Interviewer: The target is phage regulatory protein CII (CP76) from Xenorhabdus, with this sequence: MKHEHWHIEKQPQWYSRVVKQMITKLSGGYKEAAEWLGITENSVYNRLRDEGDQVFPVGFAEVIQRACGELLLVEEMARRAGGVFVPSPEVEVDREDIAAKFHELVGKMGELAHRWNEFTADGVIDQQEREELNYIGEQLQVLTLGYLSLSYRYFCPSEKGNAPDSRSEASVRQKQCVE
The starting binder is a 77-residue minibinder: MEEHKKLMDEKFGLSPESFDKFFDFMKSAVRKHNPDISEKEVESQALALMWLLQTNGKRLGGSFTDDSLEKMIEVNS
The structures and the effects discussed here all come from a structural model; they are likely, but no experiment has checked them.

Interviewer: Take a variant with two mutations, L49I on the binder's helix 3 and E74R on its helix 4. Is the pair predicted to be deleterious to binding of the target?

Designer: No, it is predicted to be neutral, so the starting design stays the running best. L49 packs on the target's L105, V106 and M109; I49 keeps V106 and M109 but loses L105. E74 forms a salt bridge with the target's R95, which a positively charged R cannot do, yet R74 makes a backbone H-bond to R95 instead. Perhaps what is kept offsets what is lost.

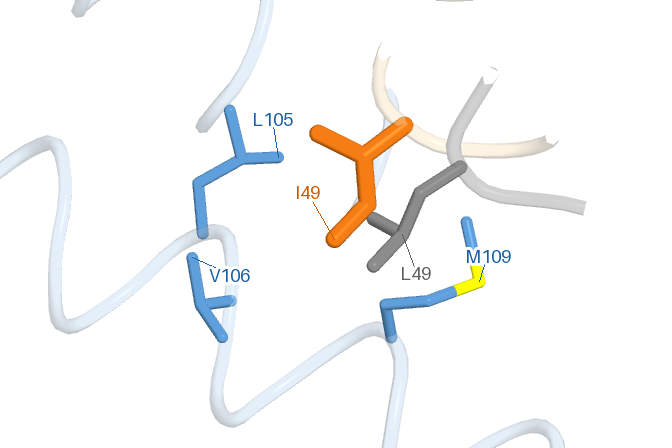
The binder's L49I, with the old side chain in gray, the new one in orange and the target's L105, V106 and M109 in blue. Only one of the repeated predictions is pictured each time, with dashes for its possible hydrogen bonds; the description keeps to bonds found in a majority of the models.

Interviewer: Next, R59T and L60W, neighbours near the end of helix 3. How does this variant stack up against the running best on predicted binding?

Designer: Behind it, by a plain margin, so it is dropped. L60 packs on the target's L145, L148 and Y152, while W60 only grazes L145 and Y152. R59 has a slight contact with Q141 and L145, and T59 has no lasting one. The binder's F64 gains packing on Y147, but that doesn't rescue the variant. The bulkier W probably fits this patch poorly, though R59T may contribute.

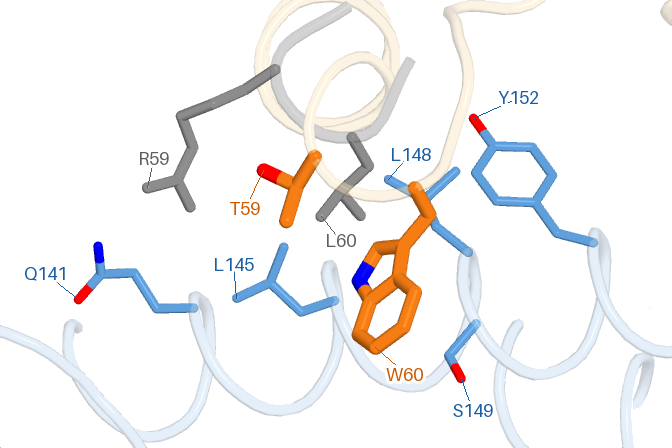
The binder's R59T and L60W beside the target's Q141, L145, L148, S149 and Y152.

Interviewer: Had the designers chosen Q45M on helix 3 with V75G on helix 4, would the binder be expected to hold the target more firmly?

Designer: No, far less firmly, and the running best is unchanged. In the running best, Q45 packs on the target's M109 and A113, and V75 on R95, I98 and F155. The model can't place this variant with confidence, so there are no new contacts to read. One likely factor is that G has no side chain to replace V75's packing, but the two mutations aren't separated.

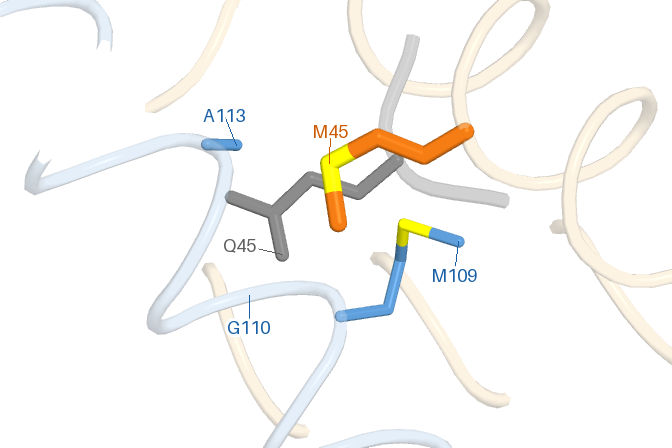
The binder's Q45M near the target's M109, G110 and A113.

Interviewer: Now four together: Q45M and R59T on helix 3, E74W and V75W on helix 4. Is this variant predicted to be deleterious?

Designer: Yes, strongly so, and it isn't carried forward. Again the model finds no reliable placement. E74W removes the charge that pairs with the target's R95, and V75W puts a much larger side chain where V packs on R95, I98 and F155. Both could plausibly hurt, but with four mutations the blame can't be divided.

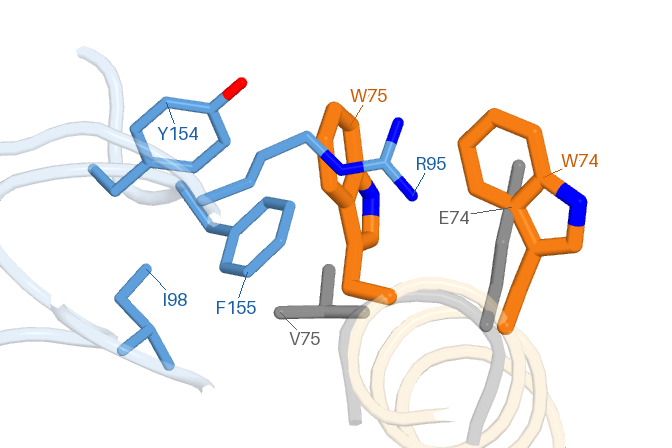
The binder's E74W and V75W, laid onto the earlier design's pose, near the target's R95, I98, Y154 and F155.

Interviewer: L49Y on helix 3 with F64Q in the loop after it: how does that compare with the running best in predicted binding?

Designer: Far behind it, so the running best stands. L49 sits against the target's L105, V106 and M109, and F64 lightly touches Y147 and L148. The variant has no dependable modelled pose. Y is bulkier than L and Q gives up an apolar ring, so either mutation could be at fault.

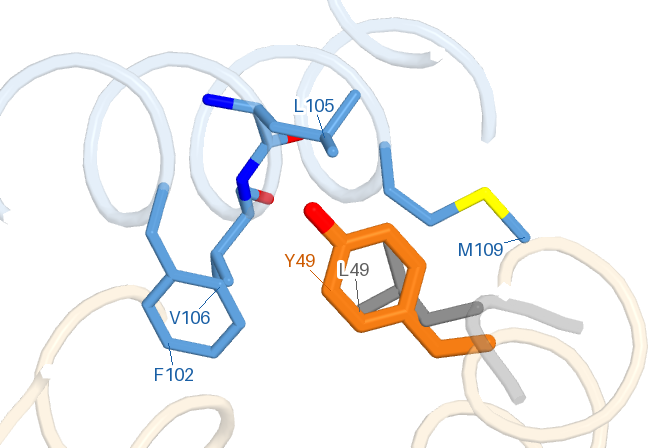
The binder's L49Y near the target's F102, L105, V106 and M109.

Interviewer: Had the designers chosen M26W, A29L and V30I on helix 2, plus K71Y on helix 4, would a firmer hold be expected?

Designer: No, a much weaker one, and the variant is set aside. M26 packs on the target's F102, A29 on F102 and V106, while V30 and K71 make only slight contacts, with V106 and F155. No trustworthy pose emerges. The three helix 2 mutations all add bulk, which may crowd that face, but nothing here isolates them from K71Y.

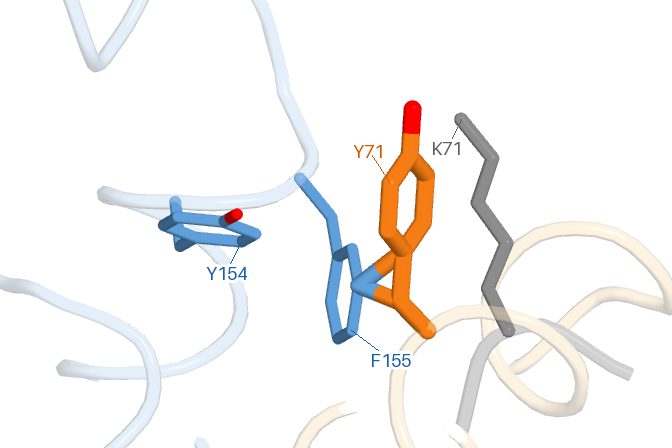
The binder's K71Y near the target's Y154 and F155.

Interviewer: Consider L52I and L60W on helix 3, S63Y in the loop and V75E on helix 4. Is that predicted to be deleterious?

Designer: Yes, by a wide margin; the running best remains. L52 packs on the target's L140 and T144, L60 on L145, L148 and Y152, and V75 on R95, I98 and F155, while S63 only brushes Y152. The model is unsure where this variant sits. V75E places a charge beside apolar I98 and F155, a probable cost, but only one of four candidates.

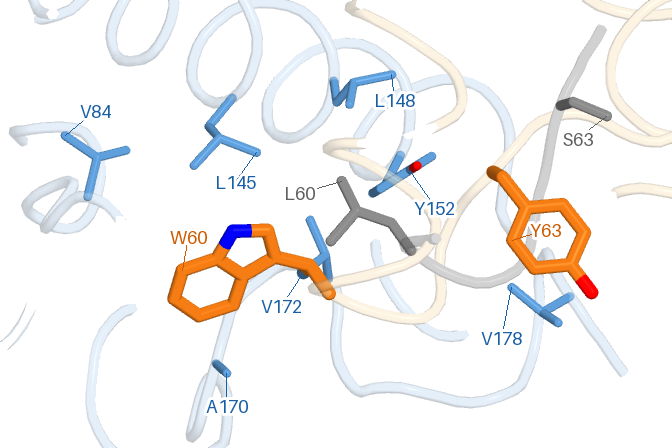
The binder's L60W and S63Y near the target's V84, L145, L148, Y152, A170, V172 and V178.

Interviewer: L52M on helix 3 and K71E on helix 4: where does this variant land against the running best?

Designer: Roughly level in predicted binding, so nothing is carried forward. M52 keeps L52's packing on the target's L140 and T144, presumably because M is also apolar and similar in size. E71 packs on F155, which K71 only grazes, and the binder's G57 gains a backbone H-bond to Y152. The contacts don't explain why these gains bring no advantage.

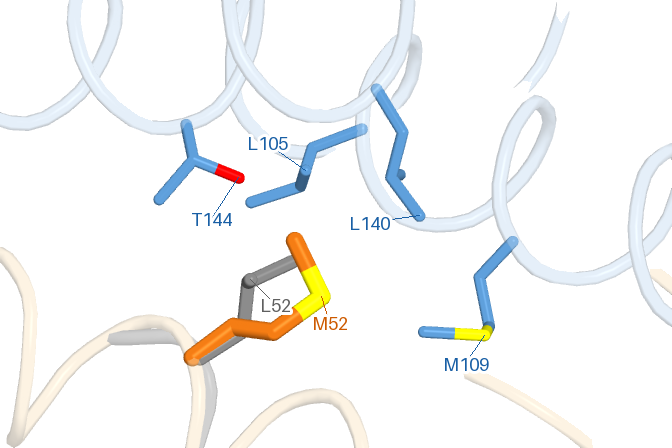
The binder's L52M near the target's L105, M109, L140 and T144.

Interviewer: Had the designers chosen L49A on helix 3 with K71F on helix 4, would the binder be expected to grip more firmly?

Designer: No, far less firmly, and the running best holds its place. L49 packs on the target's L105, V106 and M109, and K71 lightly touches F155. The variant's pose is too uncertain to interpret. A is much smaller than L, so lost packing at 49 is a reasonable suspicion, though K71F could share the blame.

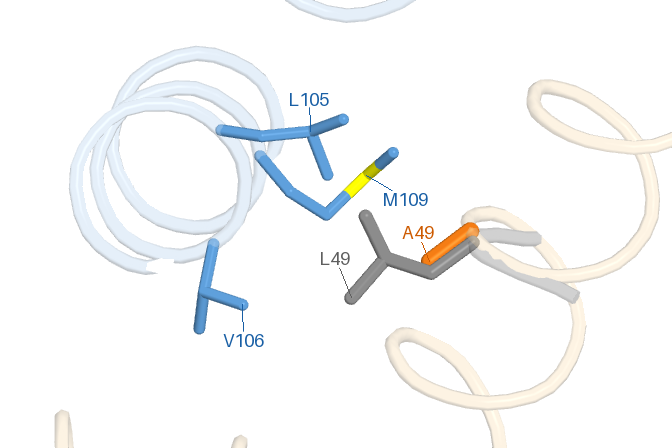
The binder's L49A near the target's L105, V106 and M109.

Interviewer: Here are L52F, L53E and N56L on helix 3 and N76Q on helix 4. Deleterious, by prediction?

Designer: Yes, severely, so the variant is discarded. L52 packs on the target's L140 and T144, L53 on L105, Y147 and L148, and N56 on T144 and L145. N76 packs on F102 and Y147 and H-bonds to Y147. There is no confident new arrangement to compare. L53E puts a negative charge in an apolar pocket, a likely penalty, but the other three mutations remain suspects.

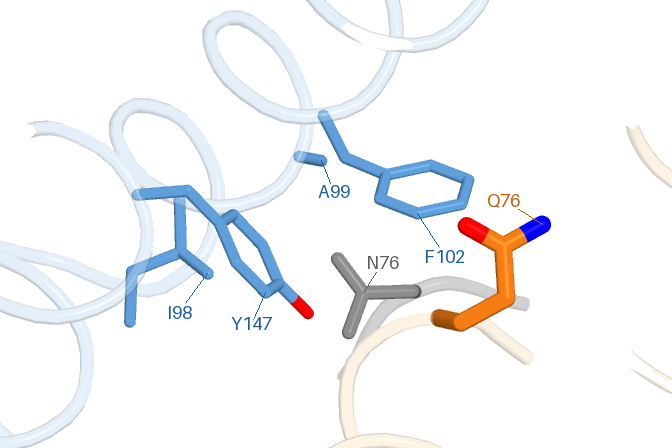
The binder's N76Q near the target's I98, A99, F102 and Y147.

Interviewer: N56Y and G57A, side by side on helix 3: how does that variant compare with the running best?

Designer: Ahead of it, by a plain predicted margin, and it becomes the running best. Y56 keeps N56's packing on the target's T144 and L145, and adds packing on Q141 and an H-bond to it. A57 packs on L148, which G57 barely reaches, and F64 now packs there too. In exchange, G62 loses its backbone H-bond to Y152 and N76 its packing on Y147. Y offers both an aromatic ring and a polar hydroxyl, which probably helps, but A57 arrives with it.

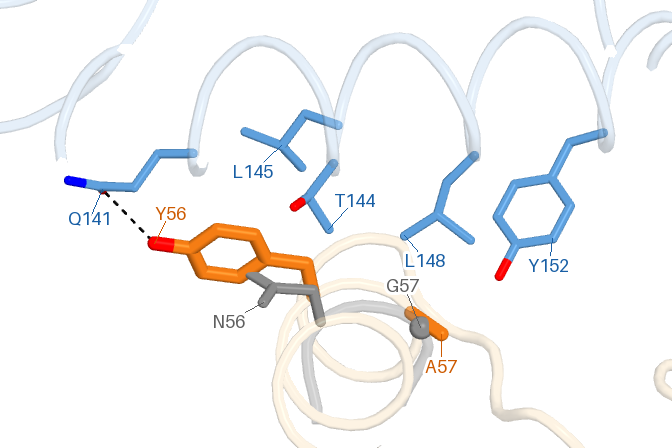
The binder's N56Y and G57A near the target's Q141, T144, L145, L148 and Y152.

Interviewer: From that new running best, would Y56E on helix 3 with M72F on helix 4 be expected to hold the target more firmly?

Designer: No, less firmly, so Y56 and M72 stay. E56 still packs on the target's T144 and L145 but loses both the packing and the H-bond to Q141. F72 keeps M72's packing on Y147 and adds F102, and N76 regains Y147. Elsewhere, A29 loses V106, H33 its H-bond to the backbone of H103, and V75 its packing on R95. Losing Y56's aromatic ring is a plausible cause, though not an isolated one.

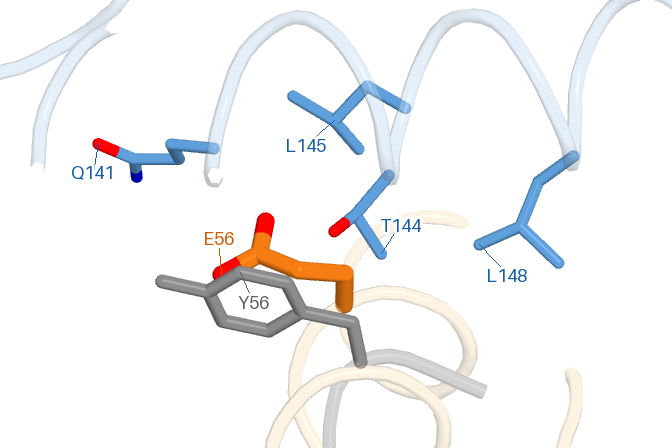
The binder's Y56E near the target's Q141, T144, L145 and L148.

Interviewer: What about E41M, L52I and A57L on helix 3, with F64L in the loop? Is it predicted to be deleterious?

Designer: Yes, heavily, and the running best is kept. E41 only skims the target's N117, but L52 packs on L140 and T144, and A57 and F64 both pack on L148. The model offers no firm placement for the variant. A57L adds bulk close to the target and may crowd it, but the other mutations can't be cleared.

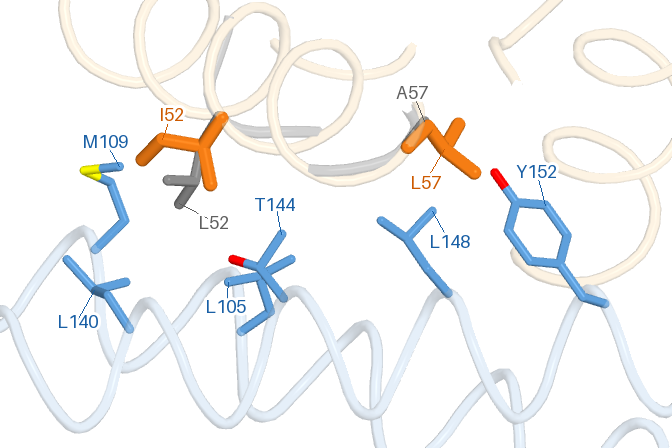
The binder's L52I and A57L, laid onto the earlier design's pose, near the target's L105, M109, L140, T144, L148 and Y152.

Interviewer: Now H33N on helix 2 with M72F, E74D and N76S on helix 4. How does this one stack up?

Designer: Ahead of the running best, by a plain predicted margin, so it takes over. M72 packs only on the target's Y147; F72 packs on Y147, L148, S151, Y152 and F155. D74 makes a salt bridge and a backbone H-bond to R95, which E74 barely touches. S76 keeps N76's packing on F102 and H-bond to Y147. N33 keeps only V106, losing H103 and G107. V75 trades R95 for Y154. The broad aromatic contact at 72 probably matters, but the four mutations come as a set.

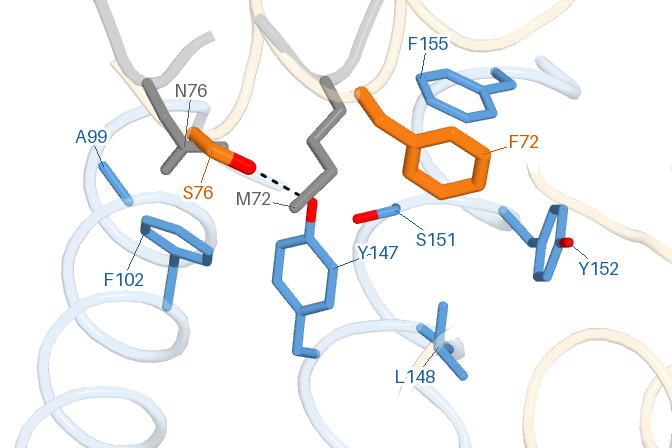
The binder's M72F and N76S near the target's A99, F102, Y147, L148, S151, Y152 and F155.

Interviewer: Had the designers chosen E41Q and L53A on helix 3, F64W in the loop and K71L on helix 4, would the hold be firmer?

Designer: No, far weaker by prediction, and the running best stays put. L53 packs on the target's L105, Y147 and L148, F64 on L148 and K71 on F155, while E41 makes slight contact with A113 and N117. No pose is reliable enough to show what replaces them. L53A shrinks an apolar side chain at a well-packed spot, a likely loss, but not one that can be singled out.

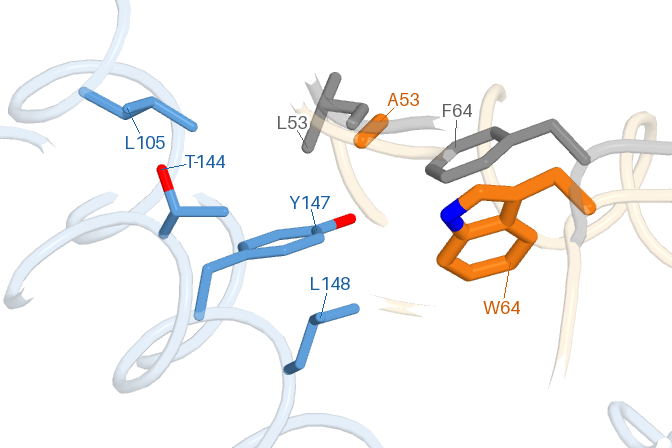
The binder's L53A and F64W near the target's L105, T144, Y147 and L148.

Interviewer: A57V on helix 3 and F72L on helix 4: is that variant predicted to be deleterious?

Designer: Yes, by a large margin, so it goes no further. V57 still packs on the target's L148. L72, however, keeps only Y147, giving up L148, S151, Y152 and F155, and F64 loses L148. The loss of F72's aromatic ring looks the likelier cause, although A57V isn't ruled out.

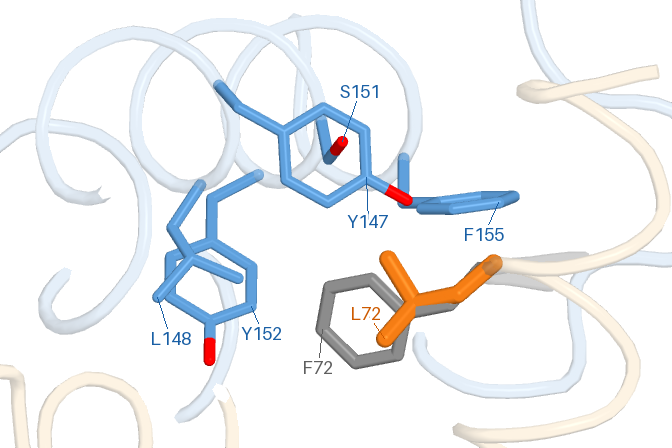
The binder's F72L near the target's Y147, L148, S151, Y152 and F155.

Interviewer: And L53H on helix 3 with S77A at the chain's end: where does it stand against the running best?

Designer: Far behind it in predicted binding, and it is rejected. L53 packs on the target's L105, Y147 and L148; H53 only grazes them, along with F102. A77 keeps the same slight touch on A99 that S77 has. F72 also loses F155 and V75 loses Y154. H is more polar than L, so it probably suits this apolar pocket poorly.

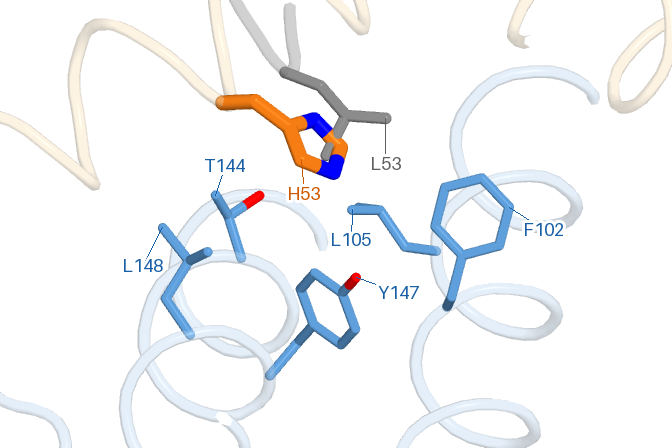
The binder's L53H near the target's F102, L105, T144, Y147 and L148.

Interviewer: Which design is the overall best, then?

Designer: The one carrying N56Y, G57A, H33N, M72F, E74D and N76S. It is predicted to bind far better than the starting design, and its modelled interface is confident. Its sequence: MEEHKKLMDEKFGLSPESFDKFFDFMKSAVRKNNPDISEKEVESQALALMWLLQTYAKRLGGSFTDDSLEKFIDVSS

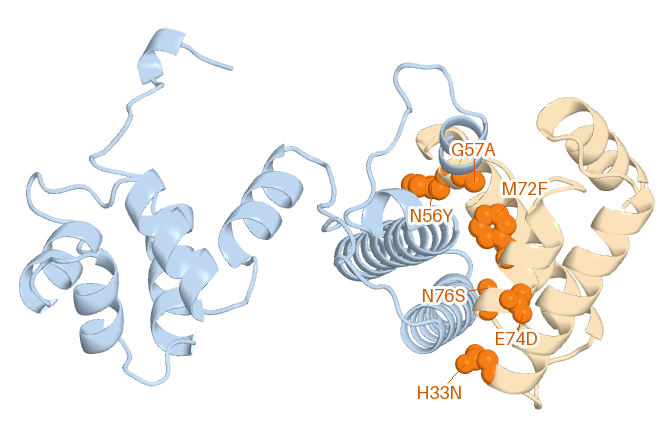
The whole final complex, with the target in pale blue, the binder in pale orange and the side chains that differ from the start as orange spheres.

Interviewer: So what does this target want from a binder?

Designer: The predictions favor an apolar core on helix 3. L49, L52, L53 and L60 pack along the target's L105, V106, M109, L140, T144, Y147, L148 and Y152. I at 49 and M at 52 appear in variants that hold level, whereas A or Y at 49, I or F at 52, E, A or H at 53, and W at 60 appear only in variants that lose. The case is clearest against H53, whose partner mutation leaves its own contact unchanged.

Beside that core, Y56 suits Q141, T144 and L145, and a small A57 suits L148. On helix 4, F72 spreads over Y147, L148, S151, Y152 and F155; it also appears in a losing variant, but alongside Y56E. An acidic D74 pairs with R95, and S76 can pack on F102 and H-bond to Y147. V75 is best left as a mid-sized apolar residue, since G, W and E there all come with large predicted losses.

On helix 2, M26 and A29 meet F102, and the one variant that enlarges both fares badly. Most of these mutations are modelled in groups, so the advice for any single position is a lean, not a rule.